Designing an antibody Fv against a lipoyl-binding domain

A leucine, flanked by another leucine and a proline, marks a hydrophobic loop on a surface that also carries several lysines and glutamates. That surface belongs to the target, a lipoyl-binding domain-containing protein from Bacillota, possibly represented here by a single domain.

Target sequence: MEKKLLMPKLRPEMEKAVLCAWLKEVGDEIKSGEPVYEIETDKVVTQVESSYDGVLKSKLYEEGDTVDVLLPVALVEEKQEAV

Starting Fv: VH: EVKLHQSGAELVNPGASVKISCKAPGYTSTIFLMEWVKQRPGHGLEWIGEIVSNTGDINYNEKFKDKATFTADTSSNTAYMQLSSLTSDDSAVYYCAKQALLYWGQGTTVTVSS VL: DIELTQSPSSMYASLGERVTITCKASQDIEKYLNWFQQKPGKSPKTLIYHATRLQDGVPSRFSGSGSGQDYSLIISSLEFEDMGIYYCLQGLSTPSTFGGGTKLELK

Here is the predicted structure of the unmutated complex.
């Protein structure tokens, strides 16, 4: 099952953020709560955690790209099995 | 507002193939997720599948995996869907849509002659 | 596959009326739900994404609500230009799936 990680809306006035770093590579295993990428707003770099256990399948933006909030940033192949 | 531009209408013979193009504006990201949707006259909407432009990763709806083939050209910001072995059931309007169906193309009508 | 059930399949409404269209998912879709309007001969237009977020350029009389399996599109005061077919779509898992549509006609 494939799930989409979104650009978070961290504050009510936030409209976009810069994707400043990927912390995972395509094919990496991801646990729920694990950081996958970093975003930058005007003053703060924040790590974005996965809501899903799975494998990073696709990166939808490059480092340095500006992305509107709540648009898809990554595709994760979700795993439901206990490890 | 992001606008997607699809190739024009197609009138084709049964058994032929058709390739539909969908171009995103050149000022957007070089990576895009493009999704394809079918609408038959008087019917609802069906999701055909999606492609990630730079990796070529594809998810087909199982119903269309033997019908549709996706490709993408990141240098031109263009995605393509080829429909093969056309029958009258393939006569429909086909849409491309970007970013989780947030931005839609104008549609491409495919008519398979009898 | 996640099924979406829209209600009603069609309806008549008067200008200025509050209109509510519902979409029920077969499982929790975590607010990964979009609403679209389609007018005759036109491509779908996104009204609402992520269950509640209004797309740029969409009039404020449109709103979305819901979570889990139960979602609604609301038109606070119907206008003539709002006639058409409305669809919901879940984008949580592949294959993405659409509701059957709701045809909105003037009474």
């Amino acid at each position: 099952m494939e799930k989409k990680l979104l650009m978070p809306k961290l504050r009510p006035e936030m409209e976009k953020a810069v994707l400043c770093a990927w912390l995972k590579e395509v094919g990496d295993e991801i646990k729920s709560g694990e950081p996958v990428y970093e975003i930058e707003t005007d003053k703060v770099v924040t790590q974005v955690e996965s809501s899903y256990d799975g494998v990073l399948k696709s990166k939808l933006y490059e480092e340095g790209d500006t992305v509107d909030v709540l648009l898809p940033v990554a595709l994760v192949e979700e795993k439901q099995e206990a490890v | 507002e992001v606008k997607l531009h699809q190739s024009g209408a197609e009138l084709v013979n049964p058994g032929a193939s058709v390739k539909i193009s969908c171009k995103a504006p050149g000022y957007t990201s070089t990576i895009f997720l493009m999704e394809w949707v079918k609408q038959r006259p008087g019917h609802g909407l069906e999701w055909i599948g999606e492609i990630v432009s730079n990796t070529g990763d594809i998810n087909y709806n199982e119903k269309f995996k033997d019908k549709a083939t996706f490709t993408a050209d990141t240098s031109s910001n263009t995605a393509y869907m080829q429909l093969s072995s056309l029958t009258s059931d393939d006569s429909a309007v086909y849409y491309c849509a970007k970013q989780a169906l947030l931005y839609w193309g104008q549609g491409t009508t495919v008519t398979v002659s009898s | 596959d996640i099924e979406l059930t829209q209600s009603p399949s069609s309806m008549y409404a008067s200008l200025g009326e509050r209109v509510t269209i519902t979409c029920k998912a077969s499982q929790d879709i975590e607010k990964y739900l979009n609403w679209f309007q389609q007018k005759p001969g036109k491509s779908p237009k996104t009204l609402i994404y992520h269950a509640t977020r209004l797309q740029d350029g969409v009039p404020s009389r449109f709103s979305g609500s819901g979570s889990g399996q139960d979602y609604s599109l609301i038109i606070s005061s119907l206008e003539f230009e709002d006639m058409g077919i409305y669809y919901c779509l879940q984008g949580l898992s592949t294959p993405s799936t659409f509701g059957g549509g709701t045809k909105l006609e003037l009474k």

HC and LC denote the binder's heavy and light chains, each numbered sequentially. All structures and binding effects described here are computed predictions, and none has been measured. Each round modifies the template, meaning the best design so far. The first template is the starting Fv, which cannot be placed reliably on the target.

1. Q: What does LC Y32Q do in CDR-L1, where the tyrosine has no dependable contacts? A: The variant is predicted to bind better and becomes the template. A defined pose emerges, with the glutamine against target L6. A slimmer, more flexible side chain may fit where the ring does not.

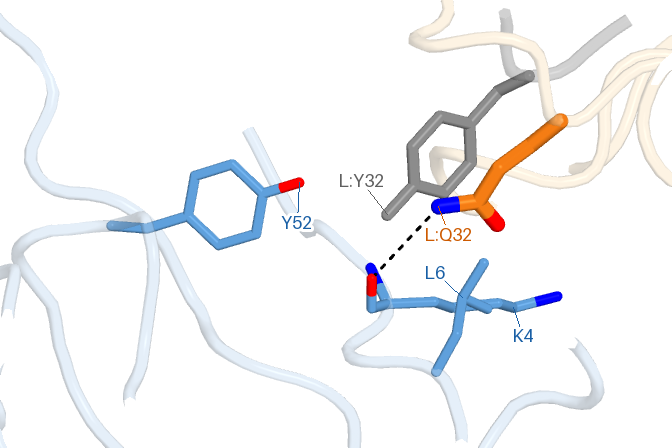
LC Y32Q, with the old side chain in gray, the new one in orange and target K4, L6 and Y52 in blue. Each close-up shows one of several predicted models, with close polar atoms joined by dashes; the text counts only contacts that most of the models share.

2. Q: HC L102 in CDR-H3 rests on target L71. How does HC L102K fare? A: It is inferior by the score and is dropped. The pose becomes uncertain, probably because a charged amine is a poor partner for a leucine.

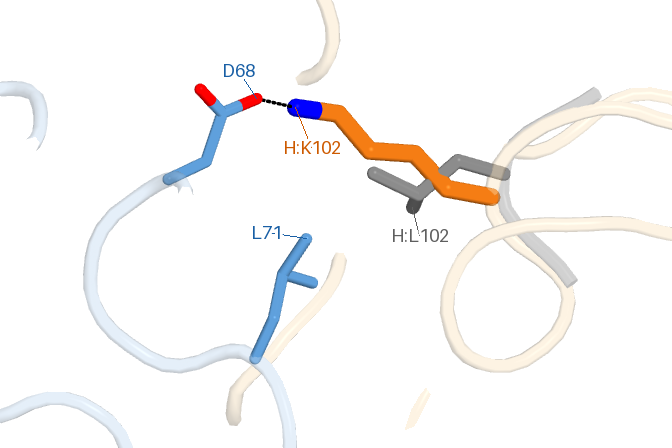
HC L102K with target D68 and L71.

3. Q: LC G91 in CDR-L3 hydrogen-bonds through its backbone to target K4. What follows from LC G91R? A: The Fv is predicted to bind worse, so glycine stays. No reliable pose remains. A long, positive side chain beside a lysine plausibly brings repulsion or crowding.

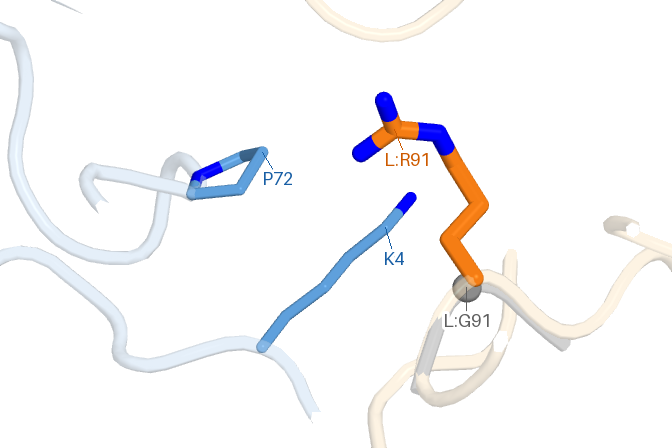
LC G91R with target K4 and P72.

4. Q: What about LC G91Q, replacing the same glycine bonded to target K4? A: The score is about level, and the template is unchanged. Glutamine only grazes K4. Since a side chain is tolerated here, arginine's trouble probably lies in its charge or greater length.

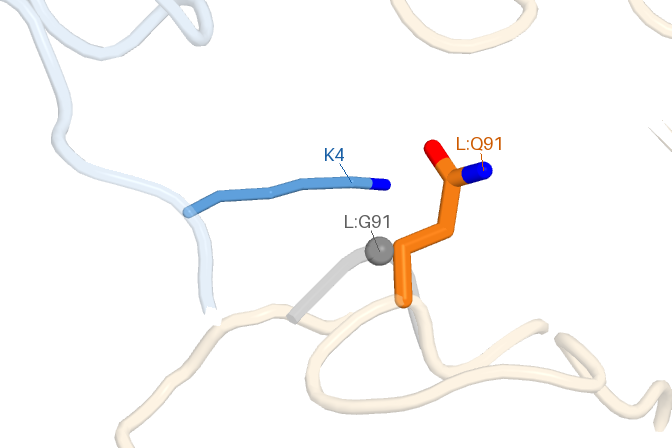
LC G91Q with target K4.

5. Q: LC E30 hydrogen-bonds to target Y52, and LC Q32 lies against target L6. What happens with LC E30N plus LC Q32Y? A: The pair is far inferior by the score and is discarded. The Fv loses its defined placement. Restoring tyrosine undoes round 1 and likely contributes, while the effect of E30N cannot be separated.

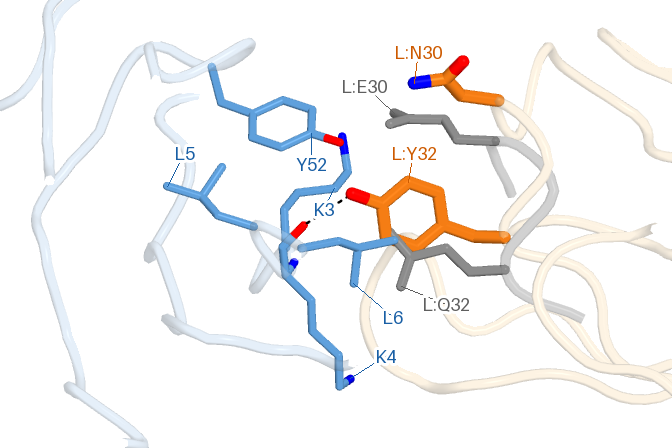
LC E30N and LC Q32Y with target K3, K4, L5, L6 and Y52.

6. Q: LC T94 in CDR-L3 just brushes target E2. How does LC T94R compare? A: It is predicted to bind worse, and threonine is retained. There is no trustworthy pose to inspect. Arginine could in principle pair with E2, but its bulk or the nearby target lysines may work against it.

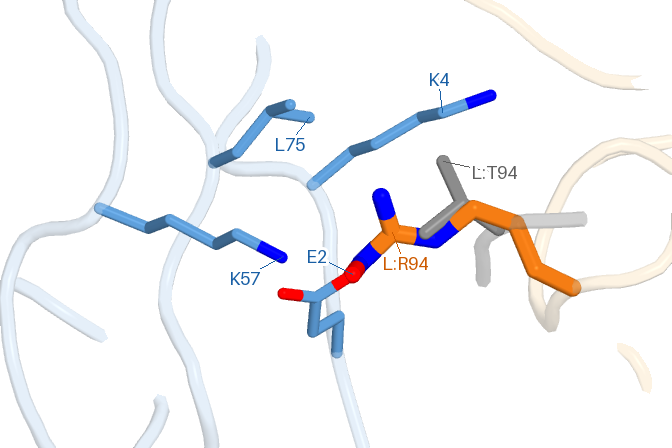
LC T94R with target E2, K4, K57 and L75.

7. Q: HC N54 in CDR-H2 makes marginal contact with target E62. What does HC N54D change? A: Predicted binding is much the same, and the substitution is not kept. The aspartate finds no lasting partner, suggesting a peripheral position.

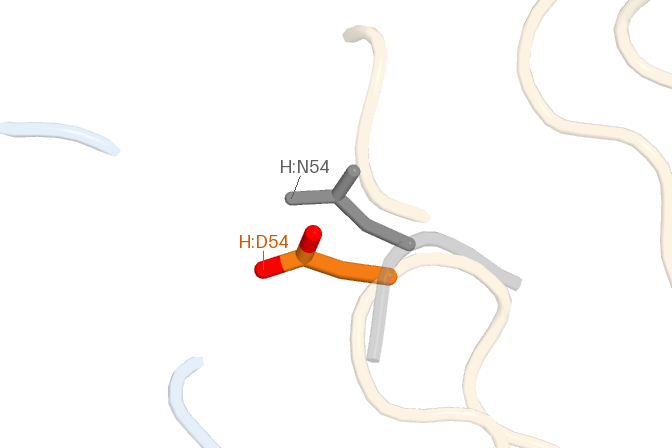
HC N54D, with the old binder overlaid on the new pose and no target residue near enough to draw.

8. Q: HC I31 in CDR-H1 touches target Y61 and E62, while LC Q27 in CDR-L1 has no regular contact. What comes of HC I31Y with LC Q27I? A: The score hardly moves, so the template stands. The tyrosine meets target L60, Y61 and E62 and hydrogen-bonds to the backbone of target K59, while the isoleucine reaches target M1. The contacts do not explain why these additions bring no gain.

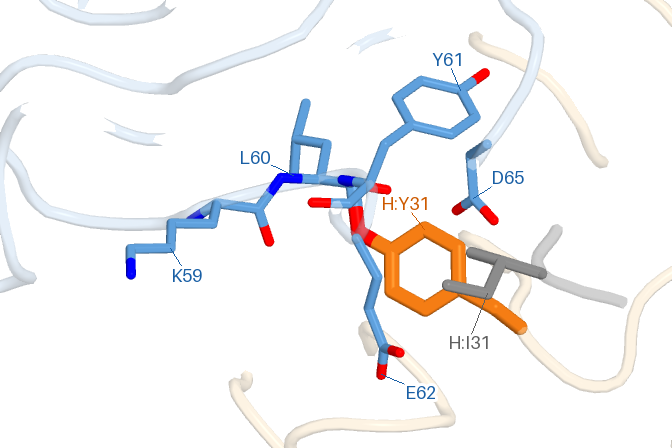
HC I31Y with target K59, L60, Y61, E62 and D65.

9. Q: HC L102 sits on target L71, and LC T94 skims target E2. How does HC L102R combine with LC T94K? A: This design is predicted to bind far worse and is set aside. Its pose is unresolved. Neither substitution is isolated, but together with rounds 2 and 6 the result suggests that long, positive side chains suit neither position.

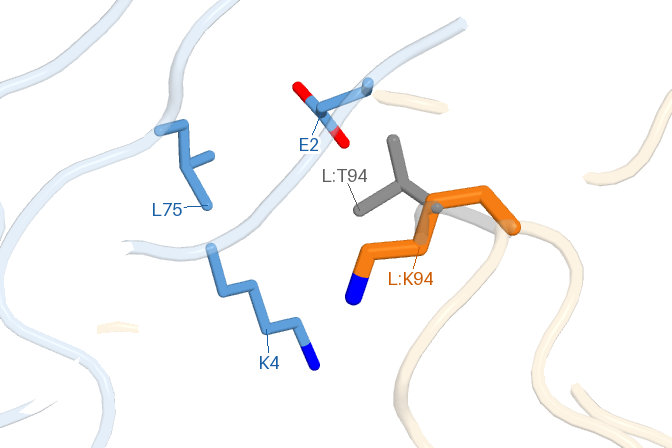
LC T94K with target E2, K4 and L75.

10. Q: LC L92 in CDR-L3 leans on target K3. What is the effect of LC L92F? A: It is superior by the score and is carried forward. Phenylalanine keeps the K3 contact, perhaps offering a broader face to the lysine's hydrocarbon stem. Elsewhere, HC L102 loses touch with target L71, so that contact appears dispensable.

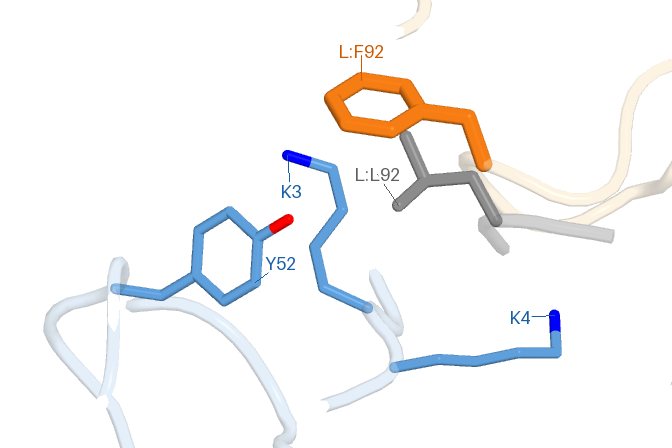
LC L92F with target K3, K4 and Y52.

11. Q: The framework residue LC Y49 contacts target L71. What does LC Y49W do? A: The Fv is predicted to bind better, and tryptophan joins the template. It covers both target L70 and L71, and LC R53 now meets L70 too. The larger ring system probably buries more of this hydrophobic loop.

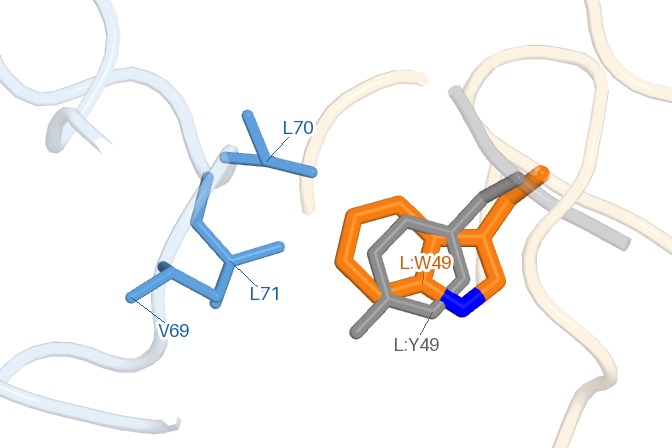
LC Y49W with target V69, L70 and L71.

12. Q: LC S93 in CDR-L3 lies against target K3. How does LC S93D perform? A: By the score it is inferior, so serine stays. The aspartate forms a salt bridge with K3 and touches target M1, but the backbone-to-backbone hydrogen bond between LC T94 and target E2 disappears. That bond may be worth more than the new charge pair.

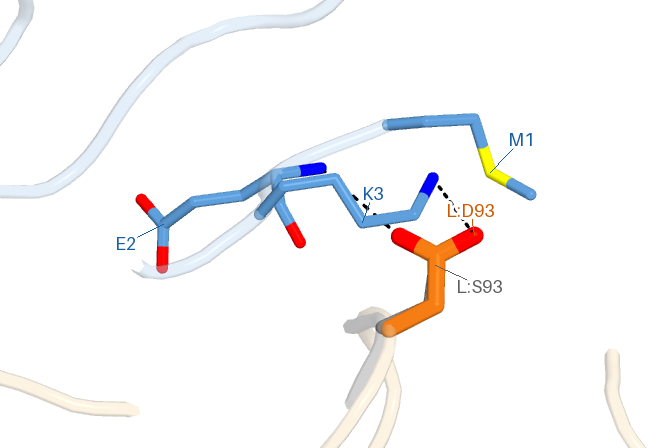
LC S93D with target M1, E2 and K3.

13. Q: HC S29 in CDR-H1 has no consistent target partner. What happens with HC S29I? A: The variant is predicted to bind worse and is not kept. Isoleucine scarcely reaches target T66, and contact with target L60 passes from HC I31 to HC F32. The branched side chain may shift the loop for little return.

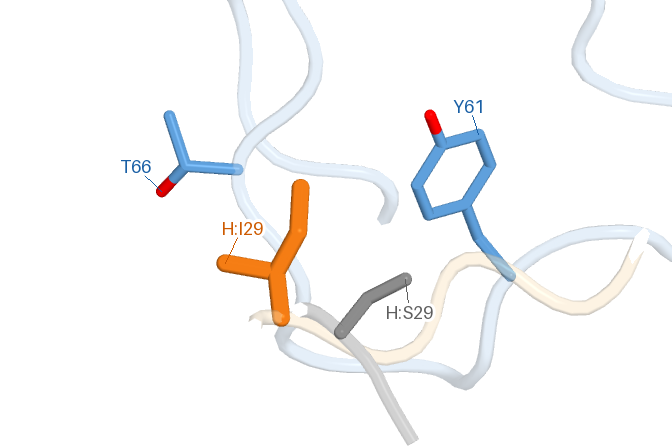
HC S29I with target Y61 and T66.

14. Q: HC S29 still lacks a partner, and HC E50 in CDR-H2 sits near the like charge of target E2. What do HC S29K and HC E50W do together? A: They are superior by the score, and both enter the template. Lysine lies along target Y61, and tryptophan against target E2, K4 and L75. HC V52 gains contact with target S58 and HC N59 with E2, although the acidic HC D57 now approaches E2. Trading a repulsion for broad packing is a plausible reason, but neither substitution can be credited alone.

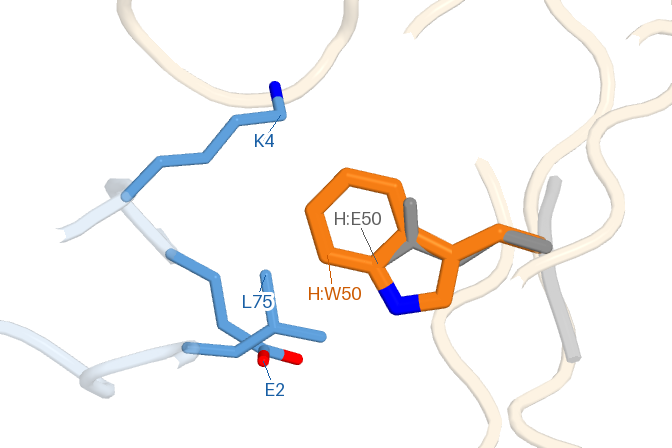
HC E50W with target E2, K4 and L75.

15. Q: Neither HC G56 in CDR-H2 nor HC L101 in CDR-H3 holds a stable target contact. What results from HC G56S with HC L101A? A: The pair is predicted to bind better and is adopted. Serine touches and hydrogen-bonds to target S58, while alanine remains without a partner. HC D57 exchanges its hydrogen bond to S58 for contact with target L75, and HC Q99 reaches target L71. The packing gained by HC V52 and HC N59 in round 14 is lost. The serine's bond may help, as may an indirect adjustment of CDR-H3, but their shares are unknown.

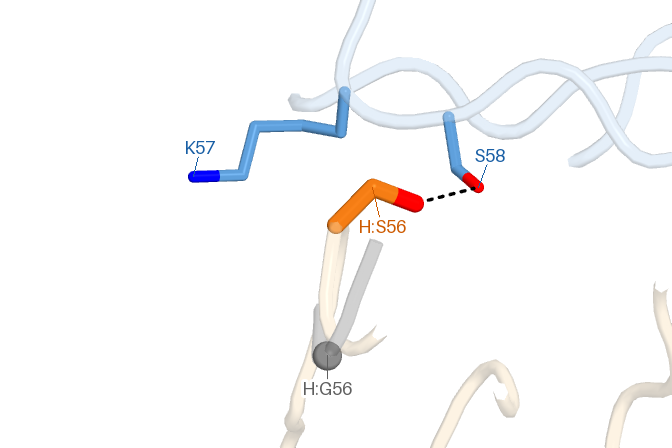
HC G56S with target K57 and S58, the old binder overlaid on the new pose.

The best design overall carries LC Y32Q, Y49W and L92F, along with HC S29K, E50W, G56S and L101A. It is predicted to bind far better than the starting Fv, and its interface is modelled with confidence.

Final Fv: VH: EVKLHQSGAELVNPGASVKISCKAPGYTKTIFLMEWVKQRPGHGLEWIGWIVSNTSDINYNEKFKDKATFTADTSSNTAYMQLSSLTSDDSAVYYCAKQAALYWGQGTTVTVSS VL: DIELTQSPSSMYASLGERVTITCKASQDIEKQLNWFQQKPGKSPKTLIWHATRLQDGVPSRFSGSGSGQDYSLIISSLEFEDMGIYYCLQGFSTPSTFGGGTKLELK

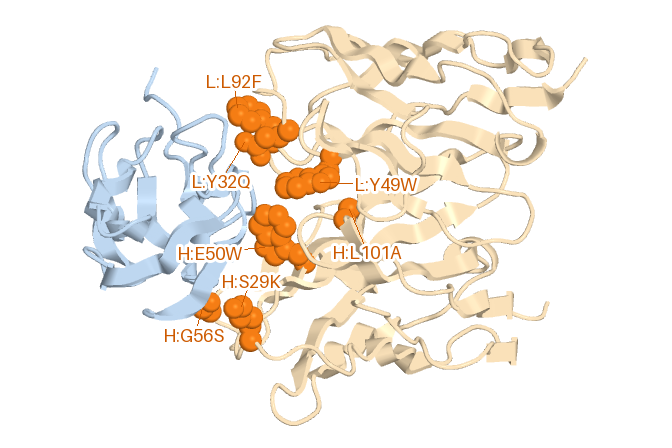
The final complex, with the target in pale blue, the binder in pale orange and side chains that differ from the start as orange spheres.

What does this target want from a binder? The predictions most clearly favor three side chains, each tested alone: glutamine at LC 32 against target L6, phenylalanine at LC 92 against target K3, and tryptophan at LC 49 across target L70 and L71. Around them, the favored design keeps small residues at LC G91, S93 and T94, which lie along target E2 to K4 and make backbone hydrogen bonds at either end. LC E30 retains its hydrogen bond to target Y52.

On the heavy chain, the support comes from paired substitutions. The predictions favor lysine at HC 29, reaching target Y61, D65 and the T66 backbone, together with tryptophan at HC 50 over target E2, K4 and L75. They also favor serine at HC 56, bonded to target S58, together with alanine at HC 101. The unchanged hydrophobic residues HC I31, L33 and V52 gather around target L60.

The predictions disfavor arginine at LC 91, long positive side chains at LC 94 and HC 102, tyrosine at LC 32, aspartate at LC 93 and isoleucine at HC 29. Extra contacts alone do not ensure better predicted binding, particularly when they cost an existing backbone hydrogen bond.